Q: The target is a DUF5753 domain-containing protein from Streptomyces.

Target sequence: MRSDRLLDYSAVLDEAVLRRGFGEPVVMRSQLAHLVELTLTRTTMVQVLPFEHGRHALGGGLLSLKTLDNGARVAHEESITTGTLMEDMESVVEHQRAYNRVRACALSPHDSAAFIRSVMEALPT

Starting minibinder: RRLTWELPPIPPDMSEEEARAFAREEARRLRKLRASPVDSEQILGPGGVAIFPVGDGDYLALVRRNGRAWLFRLREED

This is the structural model for those sequences.
């Protein structure tokens, strides 16, 4: 039973993800619009971690926690040079705790959607 | 159990086309590691690749490396 889960996907995005893209402003605006569309999906939660909350334990990489179709949980981590998949319970628990700490500092889903829209709307046309 | 693999280096001057190819390759790797994920929780810092399914075989791929970013809408069949 997954009583603590309301969604299929949950993501916390560092504010830098939204501000330091490449390409012309038209391209960047289109890309942010895709992200705004994602925030409207009922099965997906998107939150933004603002710059003022500082660095998180994962140092600018990726953390992913996944539940497999057989119920097992895995942690997936990427650094600049290395991807790692961890199936042991201690690693999964440690990474779940790190995820929860970062999420607690993030904007609410509602405020995060507004933040993404404000960044998109601030781009030159 | 731990599985570790090297990621290819991303040059500082990577083009949009190269970033898109990188995103497709990472999407393939992640699908191979996970036949049928039920759910996921993801944190994206200033580096890495994140994949968001958006339905109908499409996904968003966010690529962050070396202070640069790309966000693509891609199709799964690649």
């Amino acid at each position: 039973m997954r009583s603590d889960r309301l969604l299929d996907y949950s993501a916390v995005l560092d504010e830098a993800v939204l501000r330091r893209g490449f390409g012309e402003p038209v391209v960047m605006r289109s890309q942010l619009a895709h992200l705004v569309e994602l925030t409207l999906t009922r099965t997906t939660m998107v939150q933004v971690l603002p710059f003022e909350h500082g660095r998180h334990a994962l140092g600018g990489g990726l953390l992913s926690l996944k539940t497999l179709d057989n119920g097992a949980r895995v942690a997936h981590e990427e650094s600049i040079t290395t991807g790692t998949l961890m199936e042991d319970m201690e690693s999964v628990v440690e990474h779940q705790r790190a995820y929860n700490r970062v999420r607690a500092c993030a904007l609410s889903p509602h405020d995060s959607a507004a933040f993404i829209r404000s960044v998109m709307e601030a781009l030159p046309t | 159990r731990r599985l570790t693999w090297e990621l290819p280096p991303i040059p500082p001057d990577m083009s949009e086309e190269e970033a898109r190819a990188f995103a497709r390759e990472e999407a393939r790797r992640l699908r191979k590691l996970r036949a049928s994920p039920v759910d996921s929780e993801q944190i994206l810092g200033p580096g890495g690749v994140a994949i968001f399914p958006v339905g109908d075989g499409d996904y968003l791929a966010l690529v962050r490396r070396n202070g640069r970013a790309w966000l693509f809408r891609l199709r799964e069949e690649d």

A: Every structure and outcome here is a model's prediction, not a measurement.

Q: What happens to binding if we go with E41Y and G67E?

A: It is predicted to stay roughly unchanged. Binder Tyr41 keeps the backbone hydrogen bond to target Leu65, but trades glutamate's links to target Arg73 and Gln96 for extra packing. In a binder loop, Glu67 adds a salt bridge to target Arg20. Gains and losses may cancel, and the starting design remains the incumbent, the best so far.

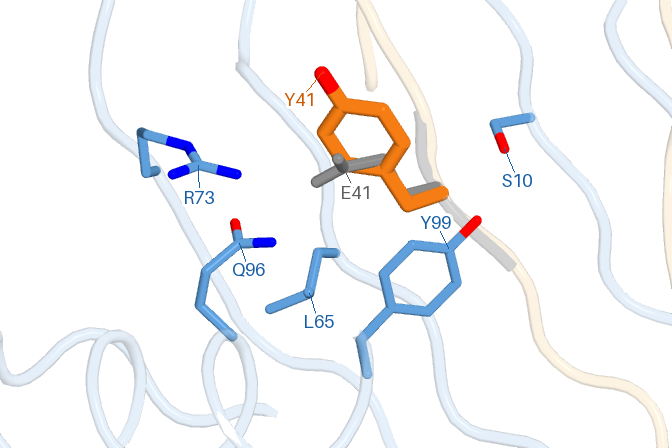
E41Y near target Leu65, Arg73 and Gln96, with the old side chain gray, the new one orange and target residues blue. The close-ups each come from a single predicted structure, whose polar contacts are dashed; a bond that most other predictions lack is treated as absent in the text.

Q: How would R68N and R73E change the interaction with the target?

A: They likely wouldn't change the predicted binding. Binder Arg68 only grazes the target, while Arg73 on the same strand forms a salt bridge with target Glu37. The variant's placement is uncertain, so contacts cannot explain the tie. Neither substitution is kept.

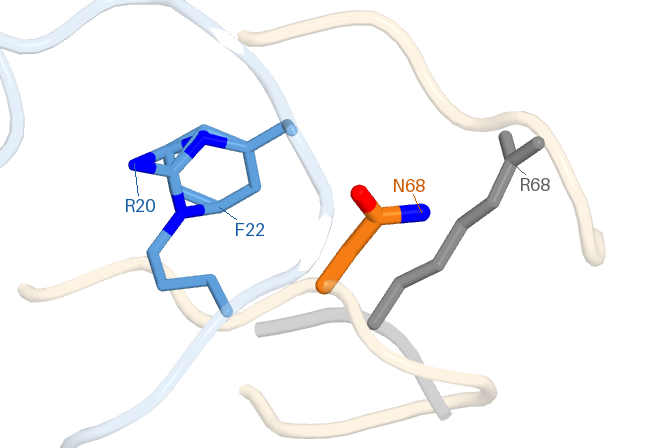
R68N beside target Arg20 and Phe22.

Q: Do S40E and G47N make a better or a worse binder?

A: A better one, by prediction, and both are kept. Binder position 40 lies in the second strand, which pairs with target strands on both sides. Glutamate preserves serine's backbone bonds and reaches further, hydrogen bonding to target Ser64 and forming a salt bridge with target Lys66. The binder's loop residue Asn47 adds a hydrogen bond to target Gly60, so either substitution could be responsible.

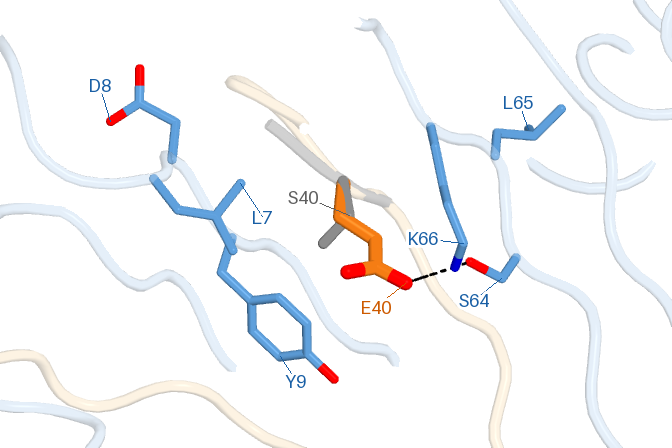
S40E among target Tyr9, Ser64 and Lys66.

Q: Is V38H with E40S something I'd regret ordering?

A: Probably; modelled binding gets worse, so the incumbent stays. Binder Val38 pairs its backbone with target Asp8 and Thr67, whereas His38 makes just a hydrogen bond to that aspartate. Binder Ser40 also gives up target Ser64 and Lys66. Both changes plausibly loosen this end of the strand.

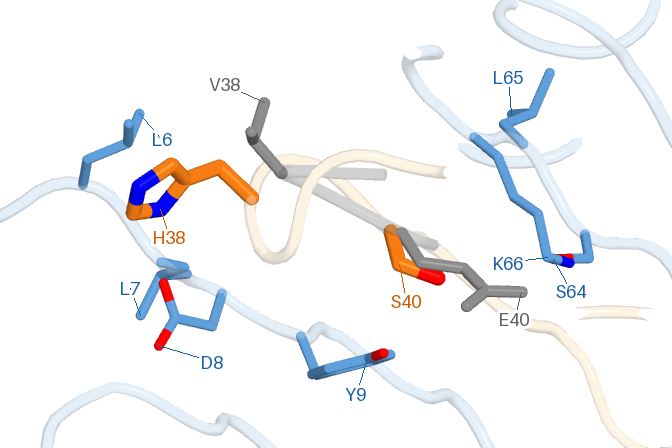
E40S and V38H near target Asp8, Ser64 and Lys66.

Q: How would E40S with W70R change the binder's engagement?

A: It weakens predicted engagement and is dropped. Binder Ser40 hydrogen bonds to target Lys66 but cannot pair with it by charge. In the binder's fifth strand, Trp70 rests against target Phe22, while Arg70 merely brushes target Gln31. Either loss could matter.

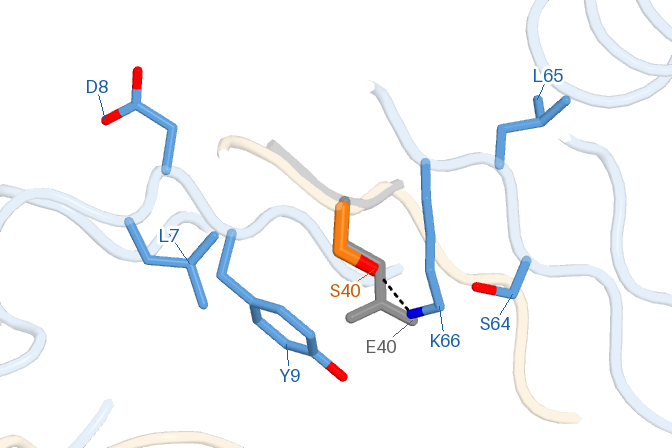
E40S beside target Tyr9, Ser64 and Lys66.

Q: Does the variant with R1E and R65M lose affinity?

A: Yes, computed affinity falls, and neither is kept. At the binder's N-terminus, Arg1 forms a salt bridge with target Glu87; glutamate puts two negative charges together, a likely cost. Binder Met65 also loses arginine's faint contacts with target Phe22 and Ile80.

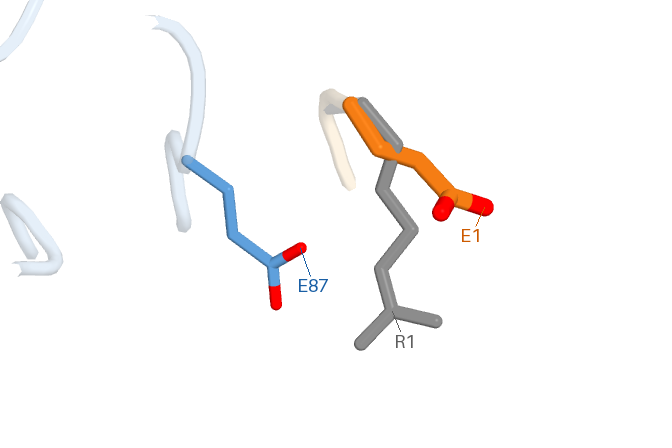
R1E next to target Glu87.

Q: What happens to binding with L44K and V54A?

A: It is predicted to get much weaker, so the incumbent holds. Binder Leu44, in the second strand, nestles against target Leu13 and Leu62, while binder Val54 only skims target Leu38. A charge among those leucines is probably costly, though the variant has no reliable structure to confirm it.

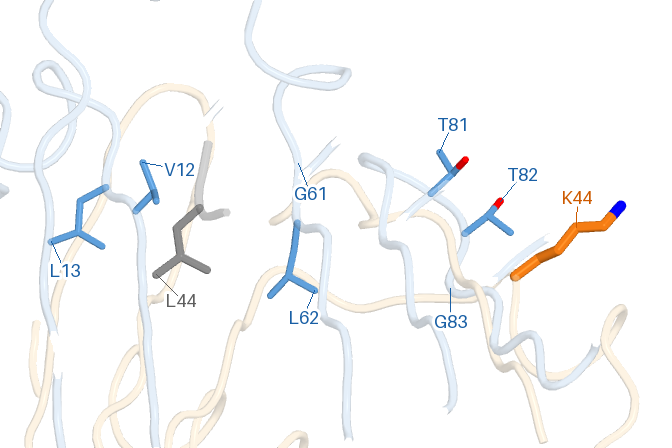
L44K laid onto the incumbent's pose, near target Val12, Leu13 and Leu62.

Q: How would I43L change the interaction?

A: The prediction is that it would weaken it greatly, so Ile43 stays. This binder strand residue fits against target Leu63, Tyr99 and Val102. Leucine is similarly hydrophobic but lacks the branch at the beta carbon that suits strands. Shape may be the issue, but the variant cannot be placed with confidence.

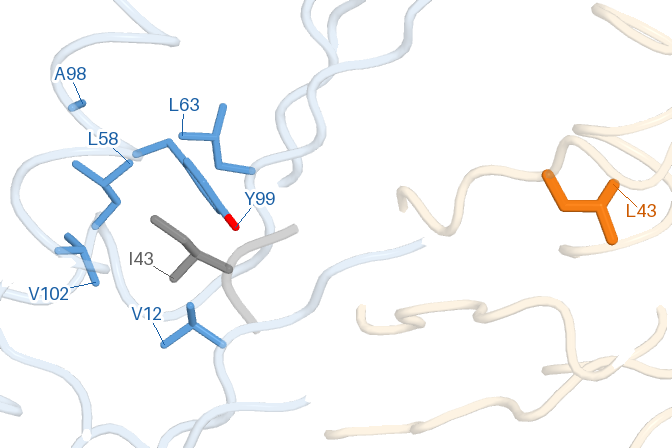
I43L laid onto the incumbent's pose, among target Leu63, Tyr99 and Val102.

Q: Do P37L and A69S give a better or a worse binder?

A: A far better predicted binder, and the new incumbent. In the binder's loop, Pro37 touches target Leu7; Leu37 instead lies against target Lys66 and Leu68, whose hydrocarbon portions suit it. Binder Ser69 replaces alanine's backbone pairing with target Arg20 and Phe22 by a hydrogen bond to that arginine's backbone. The two contributions cannot be separated.

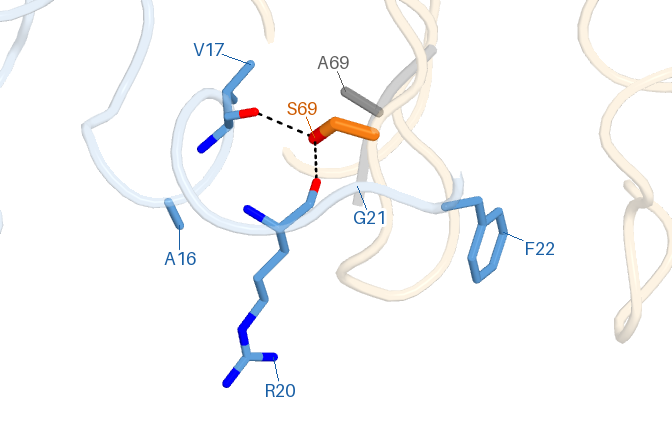
A69S near target Arg20, Gly21 and Phe22.

Q: Would I regret ordering P46V with F52G?

A: Probably; expected binding gets worse, and both are dropped. Binder Phe52, in the third strand, covers target Tyr9, Ala11, Leu38 and Val46, a patch glycine all but abandons. The binder's own new Val46 reaches target Ala16 and Val17, apparently without compensating.

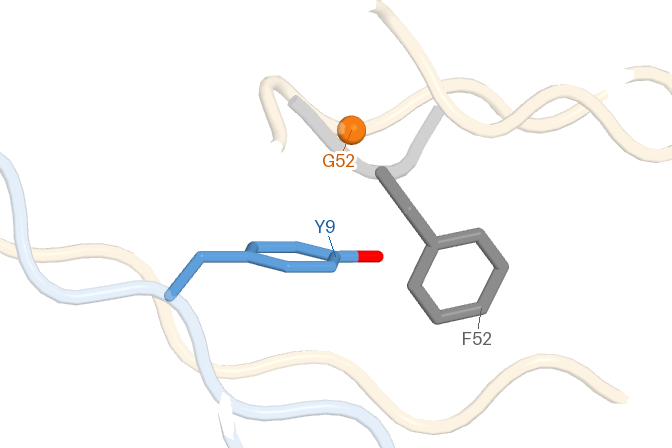
F52G beside target Tyr9, with the old binder laid onto the new pose.

Q: How would F72D change engagement?

A: It weakens modelled engagement, so Phe72 stays. This residue in the binder's fifth strand scarcely meets target Gln31, and aspartate actually gains a hydrogen bond there. The contacts don't explain the decline; perhaps the ring supports the binder's own fold.

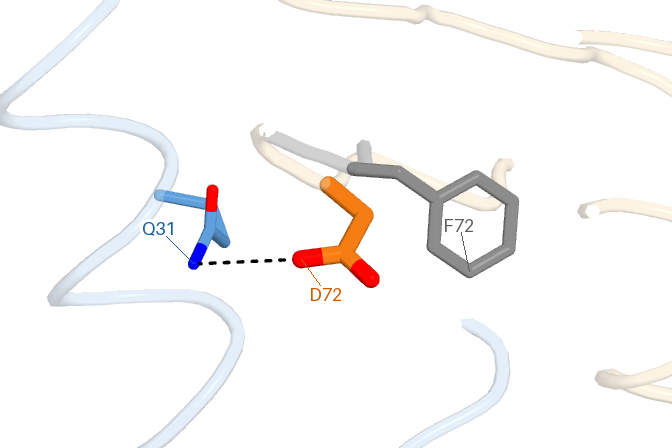
F72D next to target Gln31.

Q: Does the variant with E41R and F52I lose affinity?

A: No, predicted affinity is preserved, though the incumbent stays. Binder Arg41 loses the hydrogen bond to target Gln96 but retains target Leu65 and Tyr99. Binder Ile52 covers less than phenylalanine yet still reaches target Tyr9 and Leu38, suggesting a smaller hydrophobic residue can serve.

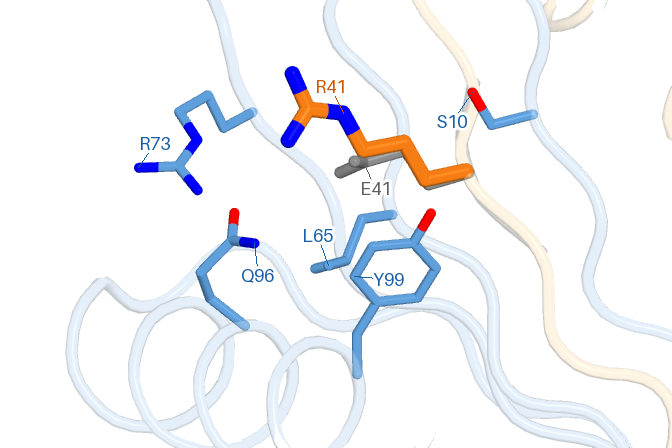
E41R among target Leu65, Gln96 and Tyr99.

Q: What happens to binding if we go with E26H?

A: It is predicted to improve, and His26 is kept. Glu26, in the binder's helix, has no lasting target contact in the incumbent and sits near target Glu78 in the starting design. Histidine hydrogen bonds to that glutamate, plausibly turning an unfavorable neighbor into a partner.

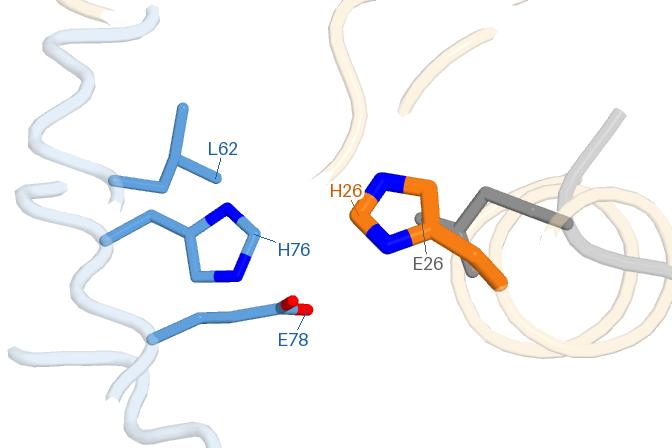
E26H near target Leu62, His76 and Glu78.

Q: How would L3E change the interaction?

A: Computed binding would hardly change, and the incumbent holds. In the binder's first strand, Glu3 loses leucine's packing against target Leu85 but keeps the backbone bond to it, which may be what counts.

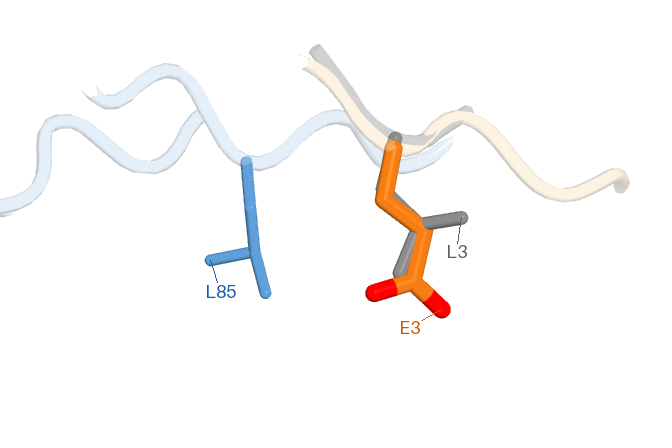
L3E beside target Leu85.

Q: Does L71M make a better or a worse binder?

A: Neither; it stays comparable in the prediction and isn't adopted. In the binder's fifth strand, methionine retains leucine's packing with target Gln31 and Leu35, while losing target His34 and a hydrogen bond to the glutamine. Similar hydrophobic bulk seems sufficient.

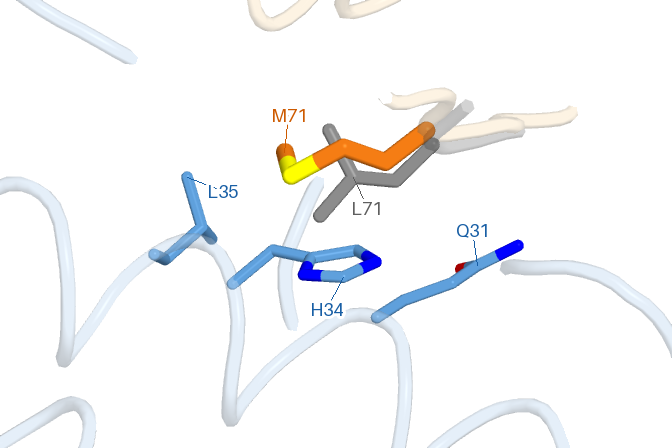
L71M near target Gln31, His34 and Leu35.

Q: Would I regret ordering R1H, L3E, Q42V and I51L together?

A: No, predicted binding improves, and all four are kept. Binder Val42, a good strand former, preserves glutamine's backbone bonds and packs against target Tyr9 and Ala11 rather than Ala11 and Ser64. Binder Leu51 gains a backbone hydrogen bond to that tyrosine, while binder His1 and Glu3 keep their backbone pairing. L3E alone is neutral, so the gain probably involves the others.

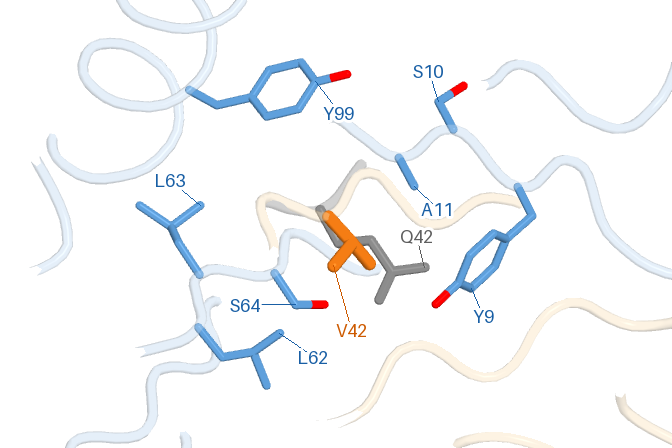
Q42V among target Tyr9, Ala11 and Ser64.

Q: How would I43T and S69A change engagement?

A: They leave modelled engagement about the same and aren't kept. Binder Thr43 holds isoleucine's contacts with target Tyr99 and Val102, adding target Val12 and Leu58. Unlike leucine it is beta-branched, which supports the shape argument. Binder Ala69 loses serine's hydrogen bond to target Val17 but stays paired with target Gly21.

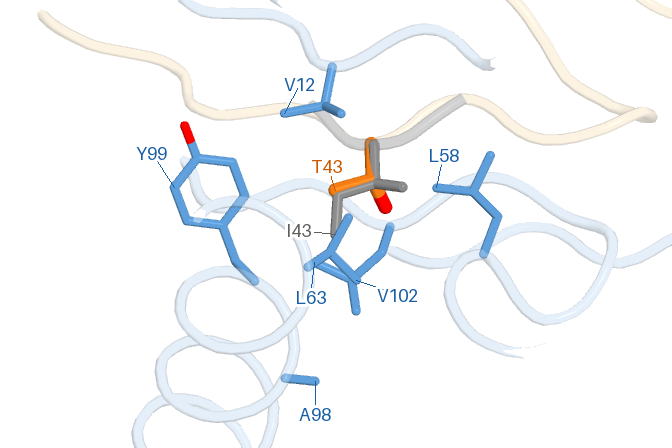
I43T among target Val12, Leu58, Tyr99 and Val102.

Q: Does the variant with E3Q and L44Y lose affinity?

A: Yes, predicted affinity drops, and the incumbent stays. Binder Gln3 keeps the same backbone bond. Binder Tyr44 retains leucine's contacts with target Leu13 and Val17 and adds target Leu62, so local contacts don't explain it. Packing against target Leu68, Glu78 and Ile80 is lost elsewhere, perhaps because the larger ring shifts the binder.

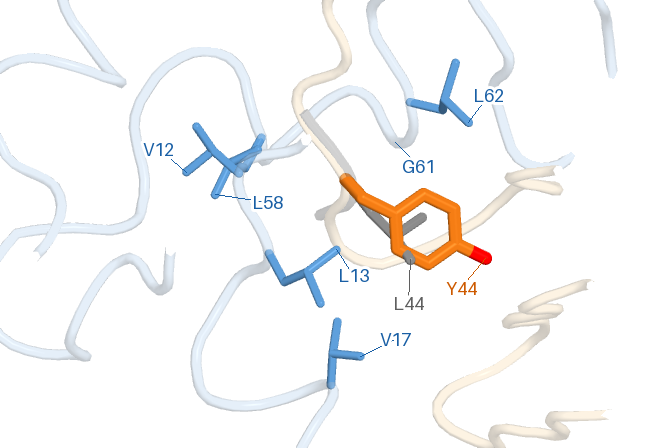
L44Y near target Leu13, Val17 and Leu62.

Q: What happens to binding with H1F, L37F, E40D and L51T?

A: It is predicted to get far weaker, and none is kept. The binder's shorter Asp40 preserves the salt bridge to target Lys66 but no longer packs against it, and binder Phe37 loses target Leu7. Binder positions 1 and 51 keep their backbone bonds, while the helix sheds contacts with target Lys66 and Leu85. No single substitution can be blamed.

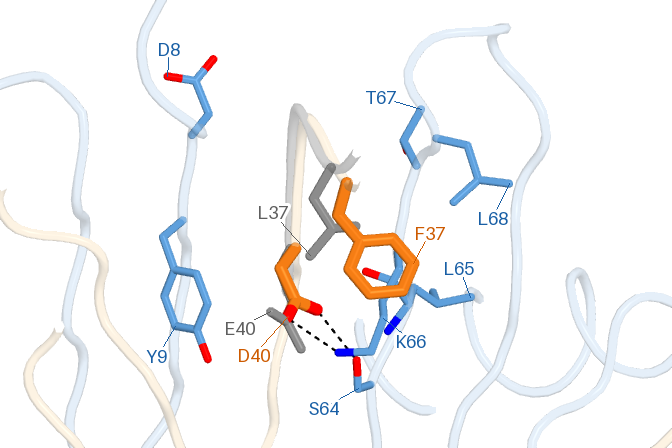
E40D and L37F near target Ser64, Lys66 and Leu68.

Q: Which design is best overall?

A: The one carrying R1H, L3E, E26H, P37L, S40E, Q42V, G47N, I51L and A69S. It is predicted to bind far better than the start, with a confidently modelled interface.

Final sequence: HRETWELPPIPPDMSEEEARAFAREHARRLRKLRASLVDEEVILGPNGVALFPVGDGDYLALVRRNGRSWLFRLREED

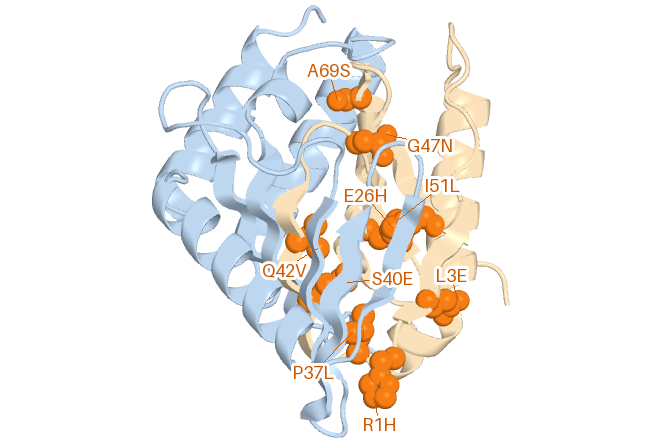
The final complex, with the target pale blue, the binder pale orange and side chains that differ from the start as orange spheres.

Q: What does this target want from a binder?

A: The predictions favor a binder strand, residues 38 to 44, paired between two target strands, supported by the first strand and by hydrophobic contacts from the rest of the sheet. Along the central strand they favor Val38, Glu40 reaching target Lys66, Val42, a beta-branched residue at 43 and Leu44. Around it they favor binder Leu37, a sizable hydrophobic residue at 52, and His26 as a partner for target Glu78. Several of these preferences rest on combined substitutions. Binder positions 3, 41 and 71 appear more tolerant.

The predictions disfavor leucine at binder position 43 and aspartate at 72. Less certainly, because other substitutions accompany them, they disfavor lysine or tyrosine at 44, glycine at 52, histidine at 38, a shorter side chain at 40, and a negative charge at 1 beside target Glu87.